Engineer: The target, a DUF2795 domain-containing protein from Geodermatophilaceae, is: MTDPHQSATSPGMGQGDVEHRAAIAEALGKEVWPADRETLVAKAQESNAPGRVLADLRRLPEGQRFENVQEVARALGIGTEQHRF

The starting antibody Fv is: VH: DVQLQESGPSLVKPSQTLSLTCSVTGDSVTSYAWSWIRKFPGNRLEYMGYVTVQGDTHYNPSLKSRISITRDTSKNQYYLDLNSVTTEDTATYYCANSSLRYWGQGTLVTVSA VL: DIVLTQSPATLSVTPGNSVSLSCRASQSKSYFIHWYQQKSHESPRLLIKAKSTLMSGIPSRFSGSGSGTDFTLSINSVETEDFGMYFCQQDKGRYDTFGGGTKLEIK

The two are predicted to dock like this:
């Protein structure tokens, strides 16, 4: 029940971001990849994922195919904060 | 919205390389993962491969030594190269995004001596 | 590698009747089937994504279902514009594959 990773975090990732990515990864599992937004949402629903995870996945851009949870996190801005307009 | 258009030769000789271009309008070629699909005579579809948003490629194992998919961001295009073609490569070729939501119109390529 | 077997190869139906098209995967679990329609001289059109998600602009008479290795596309009250080829597709495993297709034709 501890934080599963021991490697360095990506630039800009804090502990809250690591936990957020881990929650998404847990909801999706390892067997879903590669997948697009609709497939990820469908998998998370089958897994009874928390509403927060479902809401995040629905924010993913359409028409991309994600190869792993890191690509999903990057697309959601988890671990990076850019000035926005 | 997003529109795709294939271009290239309609006739290729055996042993040559089949080269096709997909022109993308309405969005950047780097915004989506992009695929090539072909339909053989007899209505059988074959997924040939795709290139990811990150530029990595994934190919059908039956084609892996012969196929290359590349992108040119300055022209907003991506390409199919299929080497060493035979008459069995005669098909209608489609470009599409990787979710197969957006498709080109298709282009028939005949491989014949 | 994952083989998708569609049946029947041809399905004849009178407009107004309902039909079900079958897609069977050679391996179970963890993948979702997508469904496409292709009419003569047209590009394929995505109907159903991830087993049961109806795409925007597709009539509600289309629906998808299934579990394990068995997947179904259902068309309630077939219309004349529905005739053509139907393909299932999977995008899990080492590479994407399509089923051999079912031709839906007027009876």
């Amino acid at each position: 029940m501890t934080d599963p990773h021991q490697s360095a975090t990506s630039p800009g990732m804090g502990q809250g971001d690591v936990e957020h990515r881990a929650a998404i990864a847990e909801a999706l599992g390892k067997e879903v990849w590669p997948a697009d937004r609709e497939t990820l949402v469908a998998k998370a629903q089958e897994s009874n994922a928390p509403g927060r995870v479902l809401a995040d996945l629905r924010r993913l851009p359409e028409g991309q195919r994600f190869e792993n949870v890191q690509e999903v996190a990057r697309a959601l801005g988890i671990g990076t904060e850019q000035h926005r307009f | 919205d997003v529109q795709l258009q294939e271009s290239g030769p309609s006739l290729v000789k055996p042993s040559q390389t089949l080269s096709l271009t997909c022109s993308v309008t309405g969005d950047s070629v780097t915004s989506y993962a992009w695929s090539w699909i072909r339909k053989f005579p007899g209505n059988r579809l074959e997924y040939m491969g795709y290139v990811t948003v990150q530029g990595d490629t994934h190919y059908n194992p039956s084609l892996k030594s012969r196929i290359s998919i590349t992108r040119d961001t300055s022209k907003n295009q991506y390409y199919l190269d299929l080497n060493s073609v035979t008459t069995e490569d005669t098909a209608t070729y489609y470009c599409a995004n990787s979710s197969l939501r957006y498709w080109g119109q298709g282009t028939l390529v005949t491989v014949s001596a | 590698d994952i083989v998708l077997t569609q049946s029947p190869a041809t399905l004849s139906v009178t407009p107004g009747n309902s039909v079900s098209l079958s897609c069977r995967a050679s391996q179970s679990k963890s993948y979702f089937i997508h469904w496409y329609q292709q009419k003569s001289h047209e590009s394929p059109r995505l109907l159903i994504k991830a087993k049961s998600t109806l795409m925007s602009g597709i009539p509600s008479r289309f629906s998808g279902s299934g579990s394990g290795t068995d997947f179904t596309l259902s068309i309630n009250s077939v219309e004349t514009e529905d005739f053509g080829m139907y393909f299932c597709q999977q995008d899990k495993g080492r590479y994407d594959t399509f089923g051999g297709g079912t031709k839906l034709e007027i009876k």

Where does it sit?

Analyst: On a largely acidic surface, with the heavy chain over the loop from Glu62 to Glu67 and the light chain reaching Asp36 and the neighboring helix. H: and L: mark the antibody chains, each numbered sequentially; unprefixed residues are the target's. All structures and binding outcomes here are computed, not measured.

Engineer: The first round changes H: histidine 58 to leucine, where the histidine grazes Glu67. How does it fare?

Analyst: Far worse in the prediction, with no reliable pose. So faint a contact doesn't explain that. The start remains the working design.

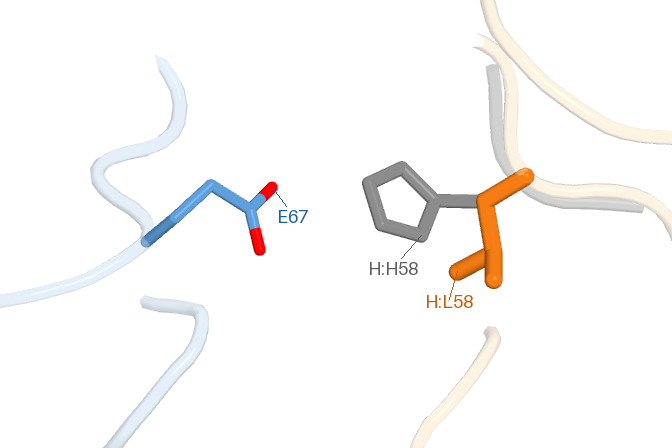
H: histidine 58 to leucine near Glu67, overlaid on the earlier pose, with the old side chain gray, the new orange and the target blue. Only one of the repeated predictions is pictured each time, with dashes for its possible hydrogen bonds; the discussion ignores those that don't recur across predictions.

Engineer: Next come H: histidine 58 to arginine and L: lysine 92 to arginine. The lysine hydrogen-bonds to Glu31's backbone and rests on Val32. Bad news for binding?

Analyst: No, neutral news, as modelled. H:Arg58 forms a salt bridge with Glu67, while L:Arg92 only brushes Glu31 and Trp33. Gain and loss may cancel, and neither change is kept.

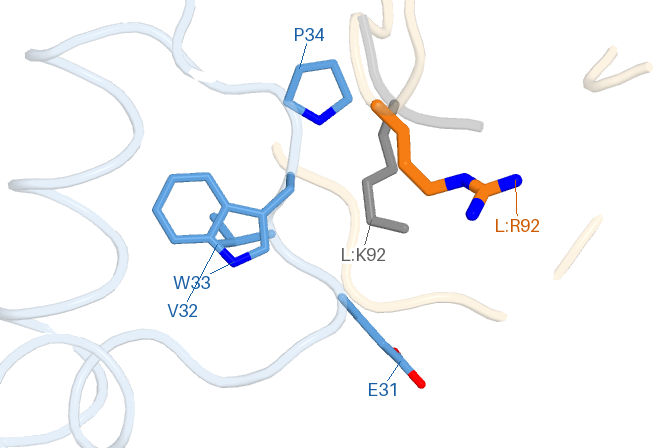
L: lysine 92 to arginine, with Glu31, Val32, Trp33 and Pro34.

Engineer: Take H: valine 53 to arginine, H: serine 99 to arginine and L: phenylalanine 32 to tyrosine. The valine lies against Gln64, the serine skims Asp36 and Gly63, and the phenylalanine covers Thr39, Ala42 and Lys43. Which way does binding go?

Analyst: Sharply downward, by prediction, so all are dropped. No dependable pose emerges. Arginine complements an acidic surface but may be too bulky here, though no single change can be blamed.

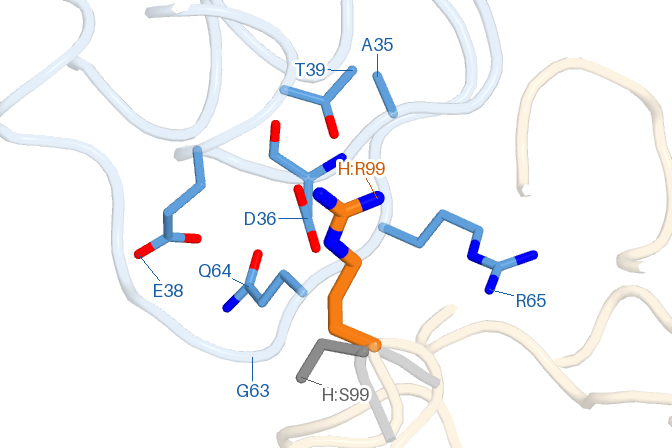
H: serine 99 to arginine, overlaid on the earlier pose near Asp36 and Gly63.

Engineer: What about H: alanine 33 to tyrosine, H: histidine 58 to phenylalanine and L: phenylalanine 32 to tryptophan? The alanine just reaches Gly63 and Arg65; the others sit as before, by Glu67 and the helix. A step backward?

Analyst: Yes, predicted binding worsens greatly, and the placement is uncertain. Each side chain grows, so crowding is plausible. We keep the start.

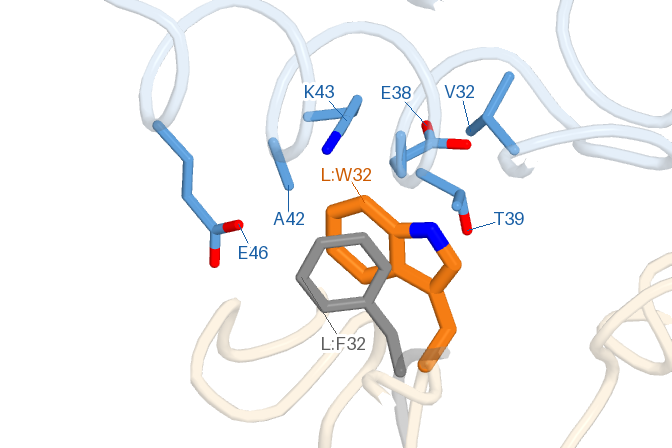
L: phenylalanine 32 to tryptophan, overlaid on the earlier pose beside Thr39, Ala42 and Lys43.

Engineer: Now L: lysine 49 to serine. This framework lysine makes a salt bridge with Asp36 and leans on Glu38. How does the variant compare?

Analyst: It is predicted to fare far worse, lacks a credible pose, and is discarded. Serine has neither the reach nor the positive charge that this acidic pair probably needs.

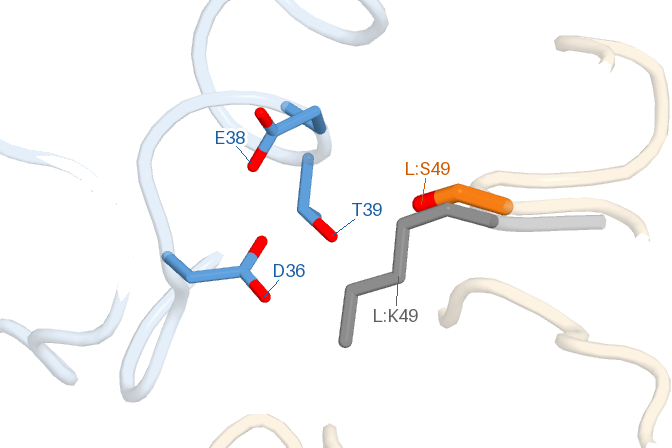
L: lysine 49 to serine, overlaid on the earlier pose near Asp36 and Glu38.

Engineer: Consider H: arginine 101 to alanine with L: aspartate 91 to glycine. The arginine pairs with Glu62, and the aspartate sits near the similarly charged Asp36. Is that bad news?

Analyst: No, computed binding is about level, so the start stays. H:Ala101 has no lasting contact and L:Gly91 grazes Pro34. Relieving repulsion may offset the lost salt bridge.

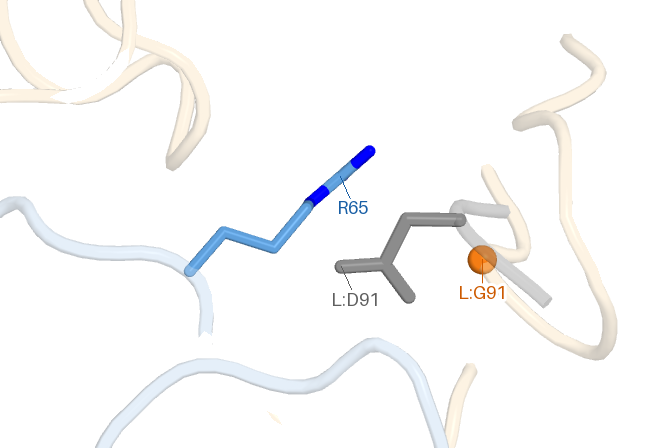
L: aspartate 91 to glycine, with Arg65.

Engineer: This round has H: tyrosine 50 to alanine and H: tyrosine 102 to arginine. The former lies against Arg65 and hydrogen-bonds to Glu67; the latter brushes Glu62. In which direction does binding move?

Analyst: Steeply downward in the model, with no trustworthy pose, so both go. Losing the ring and hydroxyl at H:50 is the likelier cause, but it isn't isolated.

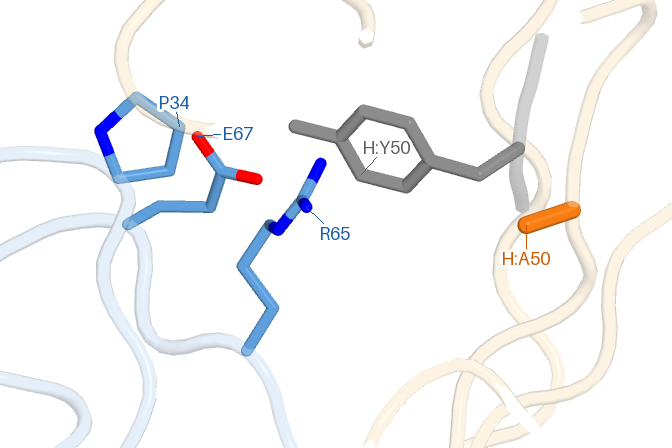
H: tyrosine 50 to alanine, with Pro34, Arg65 and Glu67.

Engineer: Suppose we change H: tyrosine 50 to asparagine, at that Arg65 and Glu67 contact, and H: serine 98 to phenylalanine, where the backbone bonds to Arg65. Is that a step back?

Analyst: Yes, predicted binding worsens, and we keep neither. H:Phe98 meets Arg65, but H:Asn50 holds nothing steadily and L:Asp96 loses its salt bridge to Arg65. The new ring apparently cannot replace that polar network.

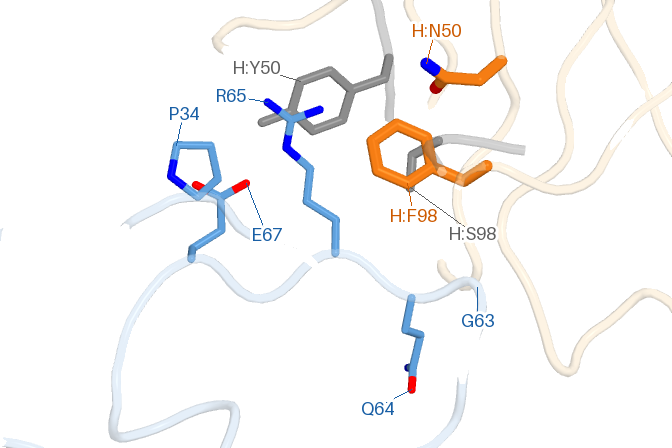
H: serine 98 to phenylalanine and H: tyrosine 50 to asparagine, around Arg65 and Glu67.

Engineer: Next are H: asparagine 97 to leucine and L: arginine 94 to histidine. The asparagine grazes Gly63; the arginine has no stable partner. How do they fare?

Analyst: Better, by prediction, giving a new working design. H:Leu97 settles against Glu62 and Gly63, while L:His94 rests on Pro34 and hydrogen-bonds to Glu67. Either fit could help, apparently outweighing the lost bonds from H:Tyr50 to Glu67 and H:Arg101 to Glu62.

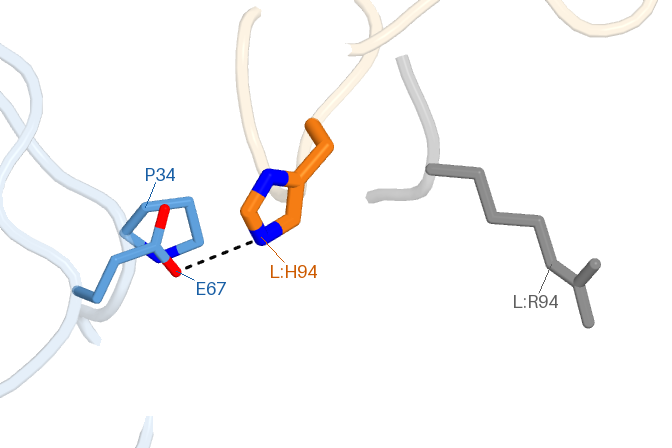
L: arginine 94 to histidine near Pro34 and Glu67, with the old binder overlaid on the new pose.

Engineer: Then H: arginine 101 to tyrosine, with the arginine now only skimming Glu62. Bad news?

Analyst: No, good news: predicted binding rises, and the change carries forward. H:Tyr101 lies against Glu62 and hydrogen-bonds to it, and H:Tyr50 regains Glu67. A fitted ring seems more useful here than a loosely placed charge.

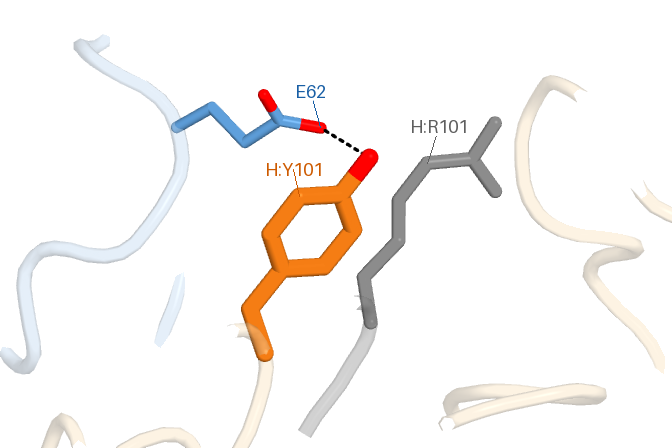
H: arginine 101 to tyrosine, with Glu62.

Engineer: Take H: tyrosine 32 to asparagine and H: serine 98 to threonine. The tyrosine covers Gly63 and Gln64; the serine now touches and hydrogen-bonds to Arg65. Where does that push binding?

Analyst: Far downward, as computed, so both are dropped. H:Asn32 bonds to Gly63's backbone, but H:Thr98 hardly reaches Arg65, and H:Tyr50 and H:Thr52 lose Glu67. The missing ring or the added branch may shift the fit.

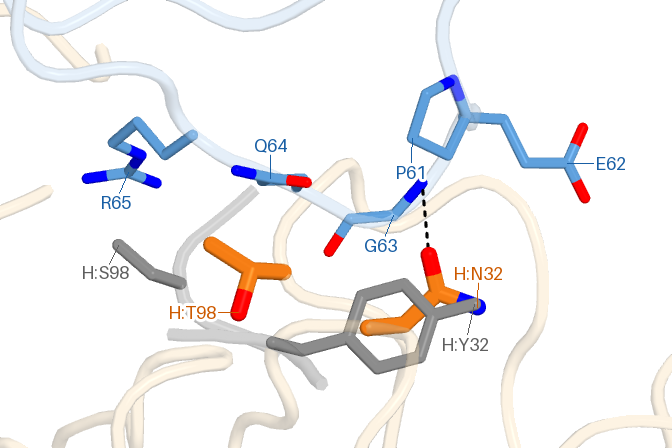
H: tyrosine 32 to asparagine and H: serine 98 to threonine, along Pro61 to Arg65.

Engineer: Would H: leucine 97 to asparagine, reversing an earlier change where leucine rests on Gly63, be a step backward?

Analyst: Yes, a large one in the prediction, so leucine stays. Asparagine bonds to Gly63's backbone, yet H:Tyr47 and H:Ser98 lose hydrogen bonds to Arg65, and H:Ser99 loses its own to Gly63. Leucine's nonpolar bulk probably positions those neighbors.

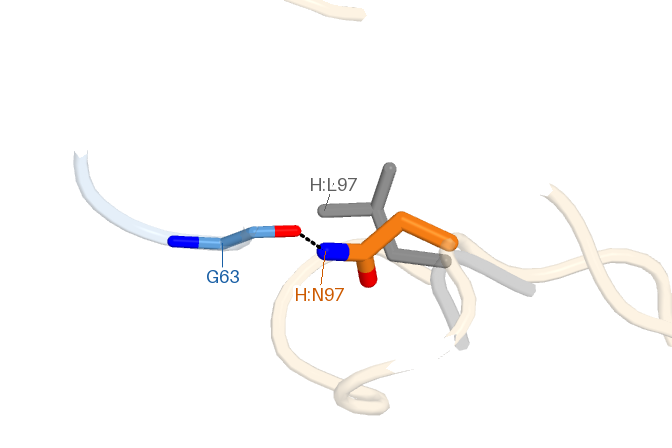
H: leucine 97 to asparagine, with Gly63.

Engineer: Now H: serine 99 to asparagine, H: tyrosine 102 to asparagine and L: glycine 93 to leucine. The serine touches Asp36 and bonds to Gly63, the tyrosine brushes Glu62, and the glycine's backbone bonds to Arg65. How does this fare?

Analyst: Far worse, the model predicts, with no convincing pose, and none is kept. The serine and glycine positions may lack room, though the culprit is unresolved.

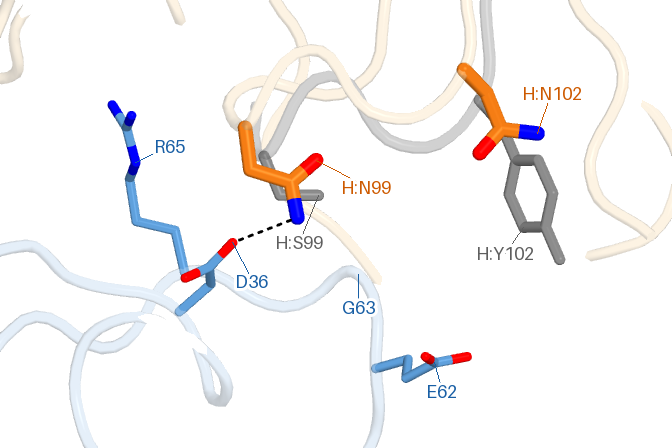
H: serine 99 to asparagine and H: tyrosine 102 to asparagine, with Asp36, Glu62, Gly63 and Arg65.

Engineer: Consider H: alanine 33 to glycine, L: tyrosine 31 to valine and L: aspartate 91 to serine. The alanine grazes Arg65, the tyrosine meets Ala42 and Glu46, and the aspartate, near Asp36, bonds to Arg65 through its backbone. Is this bad news?

Analyst: No, predicted binding rises, making this the working design. H:Gly33 and L:Val31 have no lasting contacts, and L:Ser91 skims Pro34 and Arg65, but L:Lys29 gains a salt bridge and L:Ser30 a hydrogen bond to Glu31. Less repulsion and a resettled loop may both contribute.

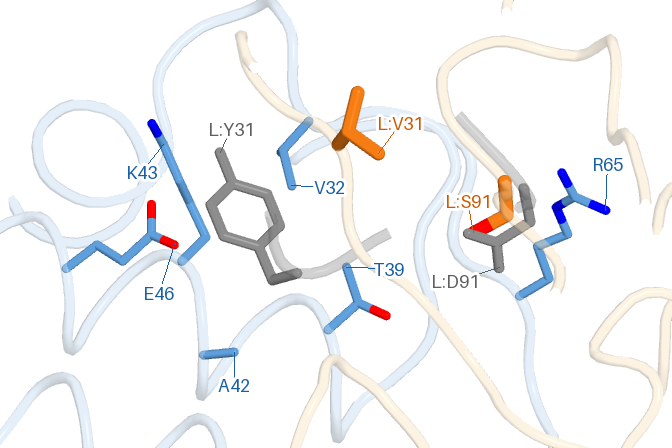
L: aspartate 91 to serine and L: tyrosine 31 to valine, with Ala42, Glu46 and Arg65.

Engineer: And H: glutamine 54 to glutamate with H: histidine 58 to tyrosine? The old residues brush Glu71 and Glu67, respectively. Which way does binding go?

Analyst: Predicted binding stays about put, so neither is adopted. H:Glu54 pairs with Arg74 but sits near Glu71, perhaps trading attraction for repulsion. H:Tyr58 still only grazes Glu67.

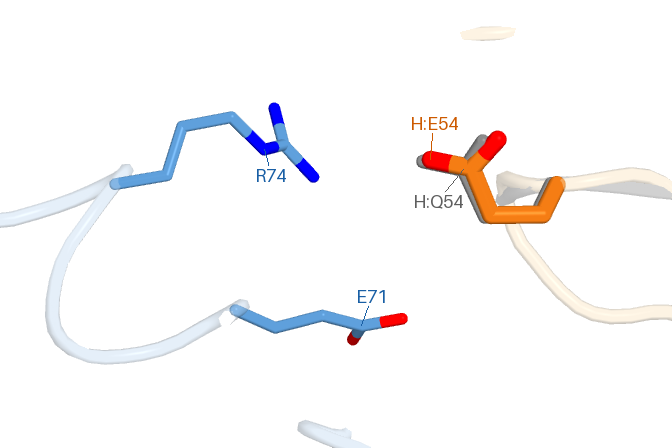
H: glutamine 54 to glutamate, with Glu71 and Arg74.

Engineer: Which design is best overall?

Analyst: The one with H:Gly33, H:Leu97, H:Tyr101, L:Val31, L:Ser91 and L:His94, predicted to bind far better than the start, with a confidently modelled interface: VH: DVQLQESGPSLVKPSQTLSLTCSVTGDSVTSYGWSWIRKFPGNRLEYMGYVTVQGDTHYNPSLKSRISITRDTSKNQYYLDLNSVTTEDTATYYCALSSLYYWGQGTLVTVSA VL: DIVLTQSPATLSVTPGNSVSLSCRASQSKSVFIHWYQQKSHESPRLLIKAKSTLMSGIPSRFSGSGSGTDFTLSINSVETEDFGMYFCQQSKGHYDTFGGGTKLEIK

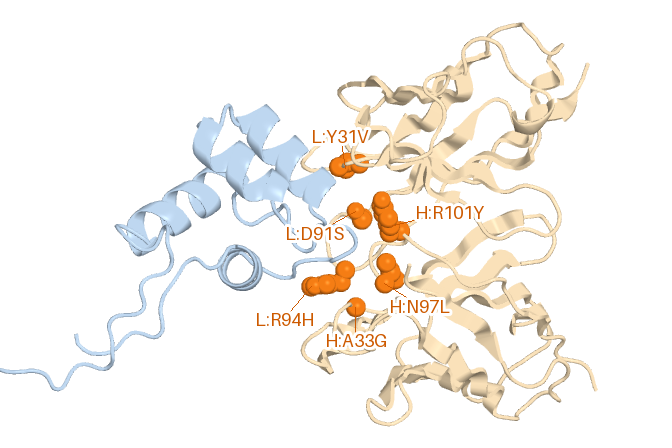
The whole final complex, target pale blue and binder pale orange, with side chains that differ from the start as orange spheres.

Engineer: What does this target want from a binder?

Analyst: The predictions favor a close fit around Glu62 to Glu67. Single changes support nonpolar leucine at H:97, tyrosine at H:101 against Glu62, and long, positive lysine at L:49 beside Asp36 and Glu38.

Grouped changes and contacts suggest keeping rings at H:Tyr32, H:Tyr50 and L:Phe32, small residues at H:33, H:Ser98, H:Ser99 and L:Gly93, L:Asp96 opposite Arg65, and L:His94 between Pro34 and Glu67. They favor avoiding leucine at H:58, bulk in tight positions and probably negative charge beside Asp36. An added salt bridge or hydrogen bond is no assurance of better predicted binding when nearby contacts pay for it.